# Shaping a nanobody against a plasmid maintenance killer protein

The target is a bacterial plasmid maintenance system killer protein, and the binder is a 115-residue nanobody.

Target sequence: MIRSFADRDTERLWRRERVASIDPKVQKAAIWKLKMLDAAPTLDTLRVPPGNRLEALNGDREGQFSIRVNDQWRLCFIWNHGGVEDVELVDYH

Starting nanobody: QLQLVESGGGLVQAGGSMRLSCAASRNVRILYMGWHRQAPGKQRELVAKIMSRYTRYADSVKGRFTISRDNTKNTVYLQMNSLKVEDTAVYYCAARLINEIDDYWGQGTQVTVSS

In silico complex, binder last:
């Protein structure tokens, strides 16, 4: 279950609001991935589908995980005690 | 039980600076630390949060406040610059331990900004 968002634009996407700075196709794909985060019972369930490319992050984001939205965008988040916190749609370019 | 010990509050004139500190009573694995504030008659709000080098700030304090963390001491700092009267509040330190869903809270420290 999603408990929090790290930025306002990601929260607006979750609420189905239009975010002008984000391509509509990316927004649609991100909403599908947000639903997966919200429904996930365990971190390992996010390894399916394999296109999620579930990854433990390093460096400045150590302690976070990501799943892929497309070649450019990822959802980054904290997995903690069966929940998802500080969800953020991040431009990886 | 983890205790959070806050220090550094007090009275300061508008435009001034102040640094808050918060130390965890034990060296335990802390997921993140942060600061919240509550002004009279208002709800408690996030001011800043830090996990490793990832930081978040409330919009009202961006560019003026800086959060930092000394992992060797499990201590978090809040450097507050360009203080405004509206920054007057009780400031609470918060910490989340790994694999817990509830935050630990300090007792709060008063920050008063006079014009």
């Amino acid at each position: 279950m999603i408990r929090s968002f790290a930025d306002r634009d990601t929260e607006r996407l979750w609420r189905r609001e239009r975010v002008a700075s984000i391509d509509p196709k990316v927004q649609k794909a991100a909403i599908w991935k947000l639903k997966m985060l919200d429904a996930a019972p365990t971190l390992d369930t996010l390894r399916v589908p394999p296109g999620n490319r579930l990854e433990a992050l390093n460096g400045d984001r150590e302690g976070q995980f990501s799943i892929r939205v497309n070649d450019q965008w990822r959802l980054c988040f904290i997995w903690n005690h069966g929940g998802v916190e500080d969800v953020e749609l991040v431009d990886y370019h | 039980q983890l205790q959070l010990v806050e220090s550094g509050g007090g009275l300061v004139q508008a435009g001034g600076s102040m640094r808050l500190s918060c130390a965890a009573s034990r060296n335990v694995r802390i997921l993140y630390m942060g600061w919240h504030r509550q002004a009279p008659g208002k709800q408690r709000e996030l001011v800043a949060k830090i996990m490793s080098r990832y930081t978040r700030y409330a919009d009202s304090v961006k560019g003026r406040f800086t959060i930092s963390r000394d992992n060797t001491k499990n201590t978090v700092y809040l450097q507050m610059n360009s203080l405004k009267v509206e920054d007057t509040a009780v400031y609470y330190c918060a910490a989340r331990l790994i694999n817990e869903i509830d935050d630990y809270w300090g007792q709060g420290t008063q920050v008063t900004v006079s014009s």

The structures and binding effects described here all come from computation rather than measurement. Numbering runs sequentially along each chain and follows no antibody scheme. Residues belong to the nanobody unless marked as the target's.

The site on the target combines strand residues I78, W79, N80, E85 and E88 with loop residues S4 to A6, D60 to Q64, H81 and D86. Each design modifies the template, the best sequence so far, which at first is the starting nanobody.

## CDR2 and the target's acidic side chains

Consider first R53->A with R96->Y. The pair is predicted to hurt binding greatly. In the template, R53 of CDR2 lies against target D60 and forms a salt bridge with it, while R96 of CDR3 pairs with target E85, despite the like charge of target R3 nearby. The variant cannot be placed reliably on the target. Losing positive charge opposite these carboxylates is a plausible cause, though neither replacement is tested alone.

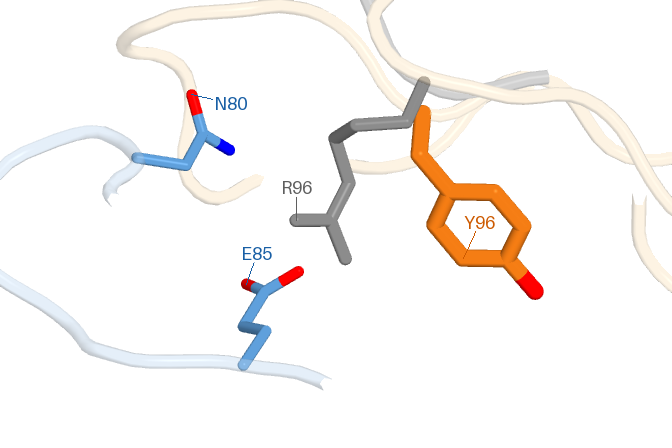
R96->Y is overlaid on the template's pose near target N80 and E85, with the old side chain gray, the new one orange and target residues blue. The close-ups each come from a single predicted structure, whose polar contacts are dashed; the text counts only contacts that most of the models share.

The computed effect of R53->N with Y54->E on binding is unfavorable. Y54 makes a backbone-to-backbone hydrogen bond with target D60, which another side chain could in principle preserve. However, the pair removes a positive charge and adds a negative one beside an acidic loop. Repulsion is a reasonable inference, although the new contacts are uncertain.

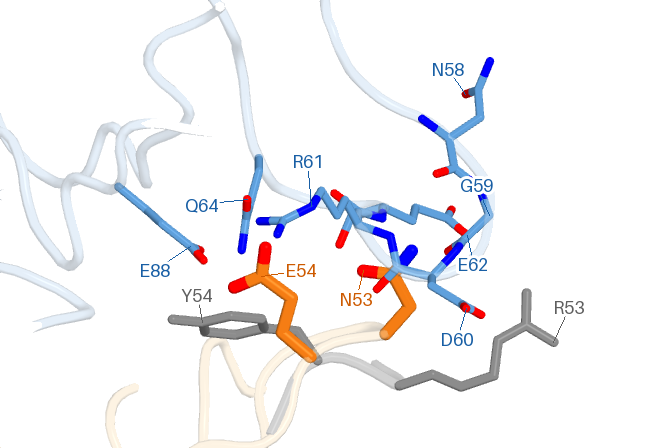
Y54->E and R53->N are overlaid on the template's pose near target D60, R61, E62 and E88.

The predicted outcome of R56->M with R96->K is a loss of binding. R56 does three jobs: it hydrogen bonds to the backbone of target F5, rests on target A6 and forms a salt bridge with target D86. Methionine could supply only the packing, whereas lysine at least retains the charge at position 96. No dependable binding geometry emerges, and either replacement may contribute.

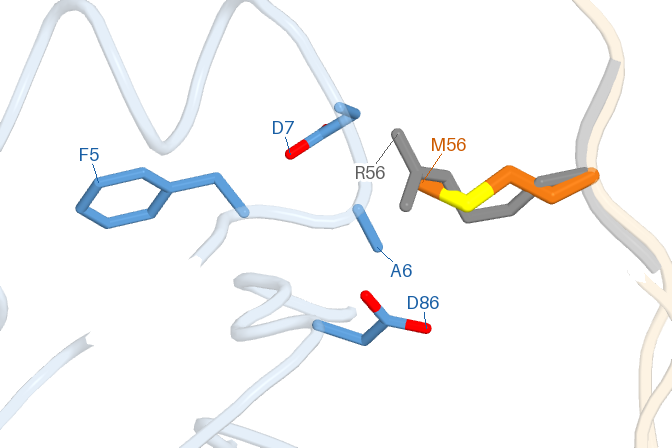
R56->M is overlaid on the template's pose beside target F5, A6, D7 and D86.

S52->D with R53->T is expected to weaken binding. S52 only grazes target G59 and E62, but an aspartate here brings a carboxylate toward that loop just as threonine gives up the bridge to target D60. The charges appear poorly matched, though the modelled complex is too uncertain to confirm this.

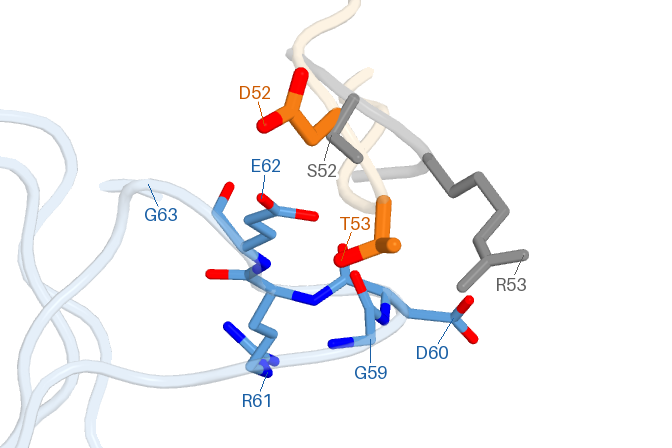
S52->D and R53->T are overlaid on the template's pose along target G59 to G63.

Now take R53->Y, Y54->W and E100->L. Together they are predicted to hurt binding. Two bulky aromatics occupy the positions that engaged target D60, and neither can form a salt bridge. E100 has only a glancing contact with target N80 to lose. Without a trustworthy pose, the effects of bulk and charge cannot be separated.

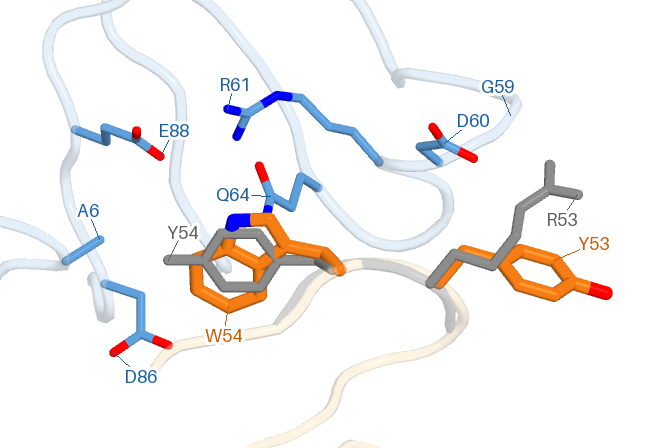
Y54->W and R53->Y are overlaid on the template's pose near target D60, R61, Q64 and E88.

For Y32->N with R56->F, the modelled effect on binding is unfavorable. Y32 of CDR1 scarcely reaches target E85, so the more evident sacrifice is at position 56, where phenylalanine cannot reproduce arginine's polar bonds to target F5 and D86. Where the new side chains settle is unresolved.

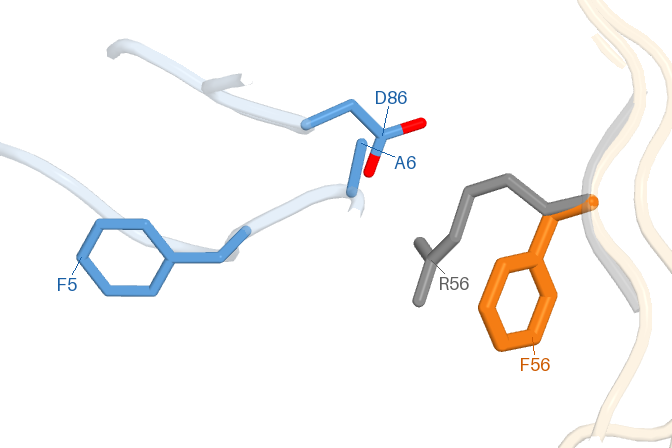
R56->F is overlaid on the template's pose beside target F5, A6 and D86.

Combining R53->N with R56->V results in a predicted loss of binding. Neutral, shorter side chains replace the partners of target D60 and D86, and the nanobody finds no well-defined position. Poorer charge pairing is again a possible explanation. The starting nanobody remains the template.

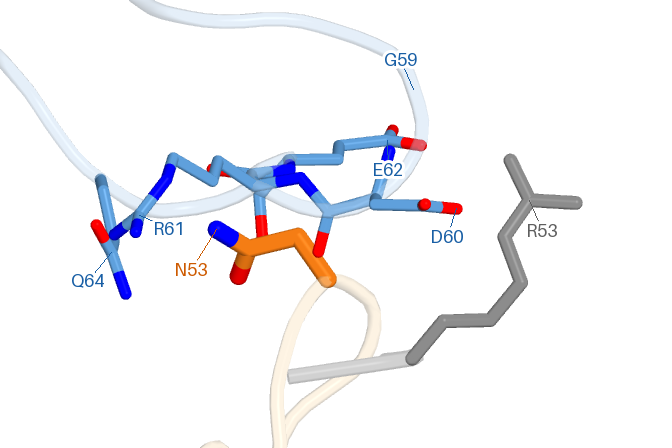
R53->N is overlaid on the template's pose near target D60, E62 and Q64.

## CDR2 and CDR3 across the strands and loops

Y54->R, T55->P and I101->Q together are expected to strengthen binding. The nanobody shifts on the target, and R54 forms a salt bridge with target E88, although it also approaches the positive target R61. Where I101 simply leaned on target H81, Q101 keeps that packing, hydrogen bonds to the histidine's backbone, and uses its own backbone to bond with target N80 and H81. Position 55 makes no lasting contact before or after.

Elsewhere, M51 now reaches target D86, S52 hydrogen bonds to target Q64, and D59 pairs with target R8, while R53 lets go of target D60. The gain may come from this wider polar network and cannot be assigned to one replacement. All three enter the template.

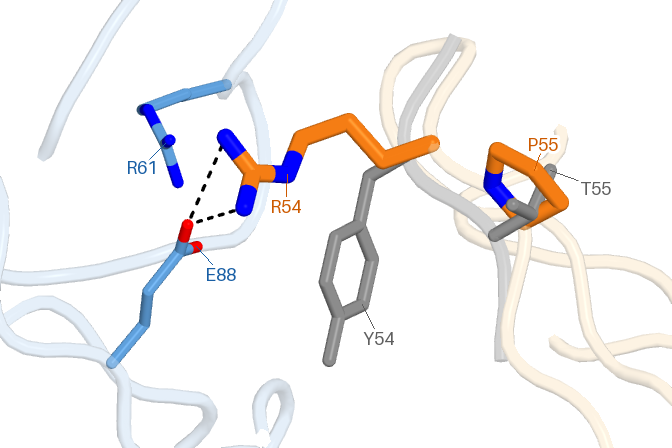
Y54->R and T55->P are shown near target R61 and E88, with the previous nanobody overlaid on the new pose.

Turn next to R54->T with R96->S. This design is predicted to hurt binding severely. The two arginines pair with target E88 and E85, and small hydroxyl side chains have neither their reach nor their charge. That may be why no convincing complex is found.

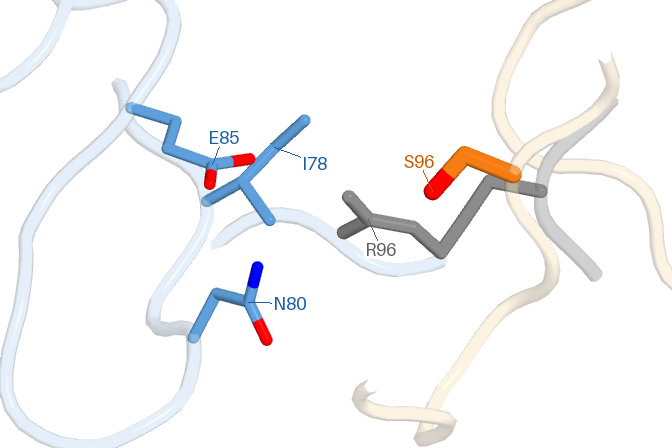
R96->S is overlaid on the template's pose near target I78, N80 and E85.

The computed effect of K49->T with I98->L is strongly unfavorable. In the template, K49 forms a salt bridge with target D86, and I98 of CDR3 sits against target E62. Threonine removes the charge, while leucine changes only the branching. The lost bridge is the more obvious suspect, but the variant's placement is uncertain and shape at position 98 may also matter.

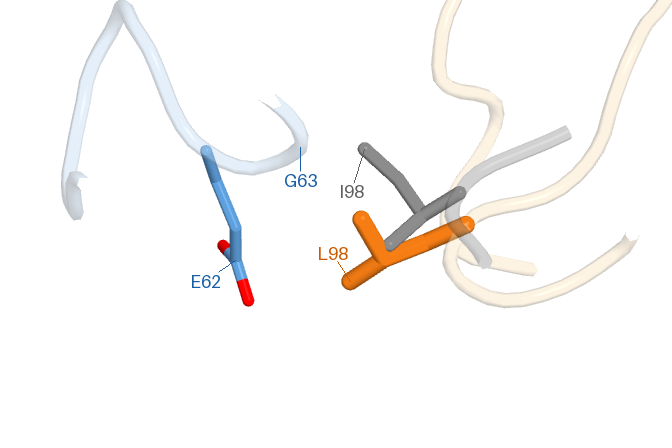
I98->L is shown beside target E62 and G63.

The outcome of R56->W with I98->H is a large predicted loss of binding. Tryptophan offers surface for packing but no charge for target D86, and histidine puts a polar ring where isoleucine met target E62. The new contacts cannot be established. Methionine, phenylalanine, valine and tryptophan have now all appeared at position 56 in poorer designs, which suggests that hydrophobic bulk cannot stand in for this arginine.

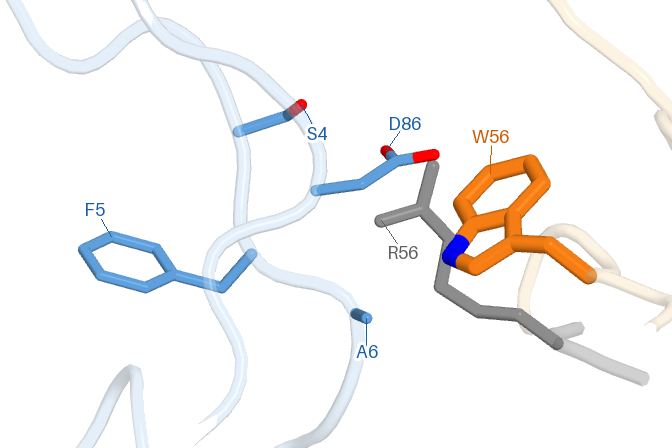
R56->W is shown with target S4, F5, A6 and D86.

S52->D with D102->Q is expected to weaken binding sharply. In this template, S52 hydrogen bonds to target Q64 and the backbone of target D60, while D102 bonds to target H81. Aspartate lacks serine's hydroxyl donor and adds negative charge near the acidic loop. Both sets of bonds may suffer, though there is no reliable pose in which to check.

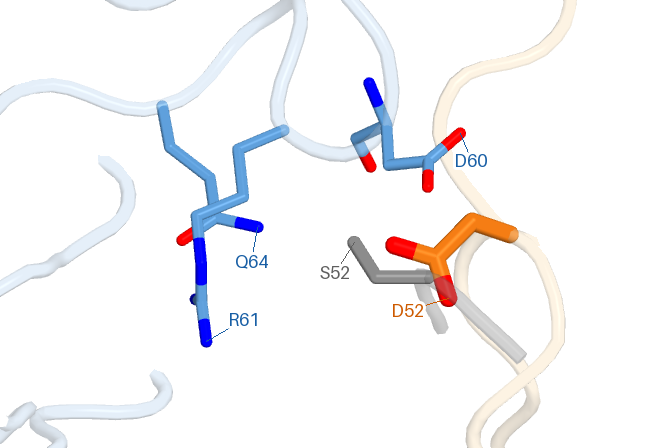
S52->D is shown with target D60, R61 and Q64.

## CDR1 and the contacts from target I78 to H81

Consider R29->K with Q101->Y. The pair is predicted to help binding. K29 of CDR1 preserves the salt bridge that arginine made with target E62. Y101 keeps the backbone bond to target N80 and lies against that residue, giving up glutamine's contacts with target H81. Meanwhile, R53 regains its bridge to target D60. These exchanges do not single out a cause, and both replacements join the template.

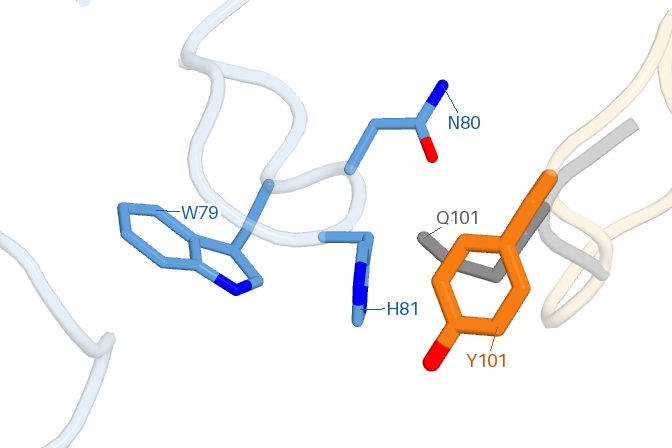
Q101->Y is shown beside target W79, N80 and H81.

For L31->T with R53->H, the modelled effect is strongly unfavorable. L31 nestles against target G63 and I78, a nonpolar contact that the smaller, more polar threonine probably makes less well. Histidine, usually neutral, is also unlikely to maintain the bridge to target D60. The variant has no clear binding mode to distinguish these effects.

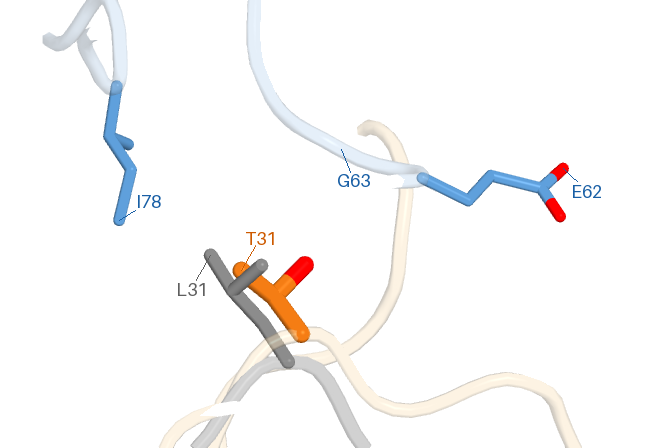
L31->T is shown with target E62, G63 and I78.

The predicted outcome of Y32->F with Y101->Q is a gain in binding. F32 rests on target I78 as the template's tyrosine does, so that contact needs no hydroxyl. The restored Q101 recovers its contacts with target H81 and adds a hydrogen bond to target N80. R96 now lies against target N80, and D102 again bonds to target H81.

Both replacements are carried forward. This template differs from the earlier Q101 template only by K29 and F32, so that pair appears beneficial without any help from tyrosine at position 101.

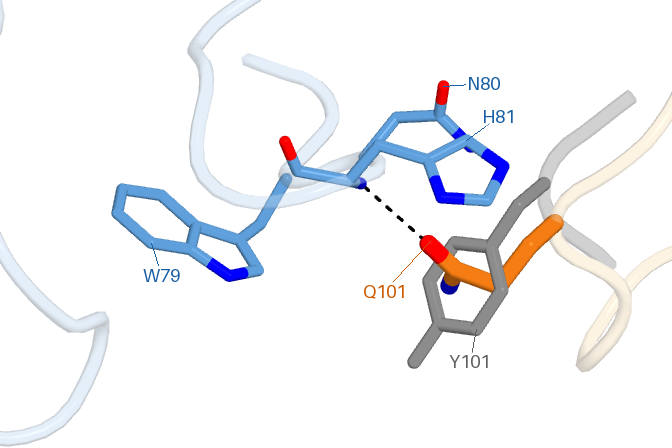
Y101->Q is shown beside target W79, N80 and H81.

F32->L, S52->Y and R96->E together are expected to weaken binding greatly. Leucine removes the ring from target I78, tyrosine may crowd the space where serine bonds to target D60 and Q64, and glutamate reverses the charge facing target E85. Any of these could explain why the variant cannot be positioned with confidence.

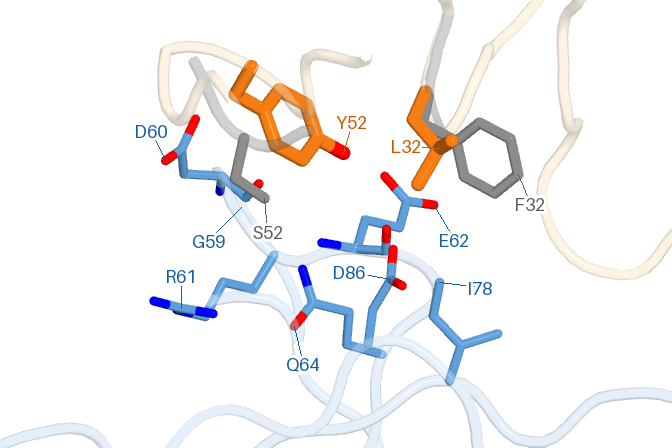
S52->Y and F32->L are overlaid on the template's pose near target D60, Q64 and I78.

## Packing beside the target's D60 to Q64 loop

Now take M51->L with R53->G. The pair is predicted to help binding. L51 retains methionine's contacts with target I78 and D86 but not with target Q64. G53 makes no persistent contact, so the bridge to target D60 disappears, as does the packing of S52 against that residue. The contacts alone do not explain the gain, but they show that the R53 bridge is dispensable in this setting. Both replacements enter the template.

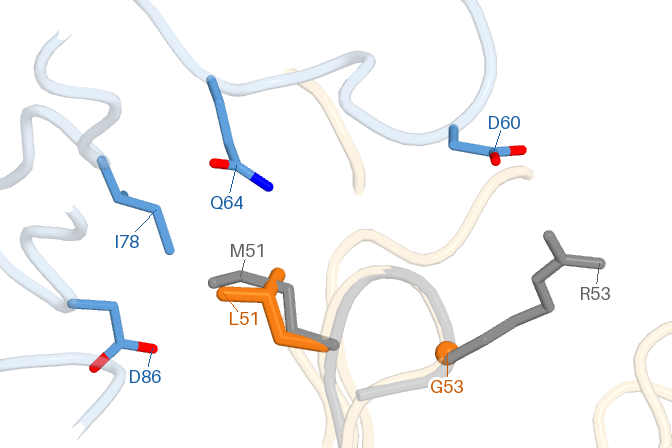
M51->L and R53->G are shown with target D60, Q64, I78 and D86.

The computed effect of R54->G with I98->V is strongly unfavorable. V98 still touches target E62, as isoleucine does, but G54 loses the bridge to target E88. Other contacts go too: L51 with target I78, S52 with the backbone of target D60, and R96 with target N80. One inference is that R54 helps seat the whole interface, although the smaller valine may share responsibility.

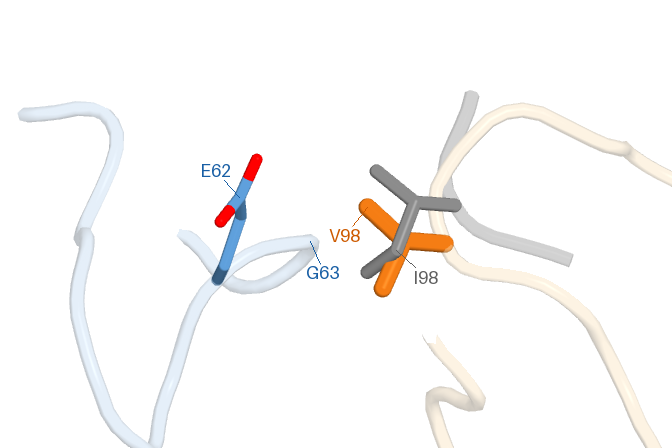
I98->V is shown beside target E62 and G63.

## The interface as a whole

The best design is the template produced by M51->L and R53->G, which also carries R29->K, Y32->F, Y54->R, T55->P and I101->Q. Its interface is modelled with confidence, and its predicted binding is far better than that of the starting nanobody.

Final sequence: QLQLVESGGGLVQAGGSMRLSCAASRNVKILFMGWHRQAPGKQRELVAKILSGRPRYADSVKGRFTISRDNTKNTVYLQMNSLKVEDTAVYYCAARLINEQDDYWGQGTQVTVSS

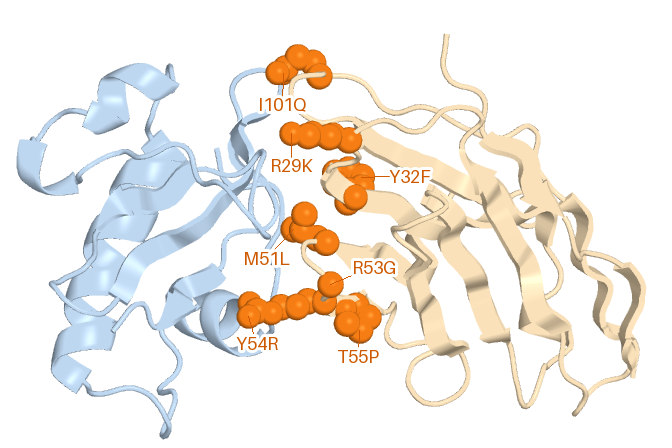
The final complex shows the target in pale blue and the nanobody in pale orange, with side chains that differ from the start as orange spheres.

The predictions favor a binder that meets this target's carboxylates with long, positive side chains: K29 at target E62, K49 and R56 at target D86, R54 at target E88, and R96 at target E85. They also favor nonpolar L31, F32 and L51 around target I78, with I98 against target E62. Hydrogen bonds complete the interface, from a small S52 to target D60 and Q64, from Q101 to target N80 and H81, and from D102 to target H81. Position 101 also accommodates tyrosine, and position 53 can do without a side chain in the final setting.

Because replacements always come in groups, these preferences are inferences. On that footing, the predictions argue against neutralizing positions 49, 54, 56 or 96, placing acidic residues at 52, 54 or 96, crowding position 52, reshaping I98, or making position 31 small and polar.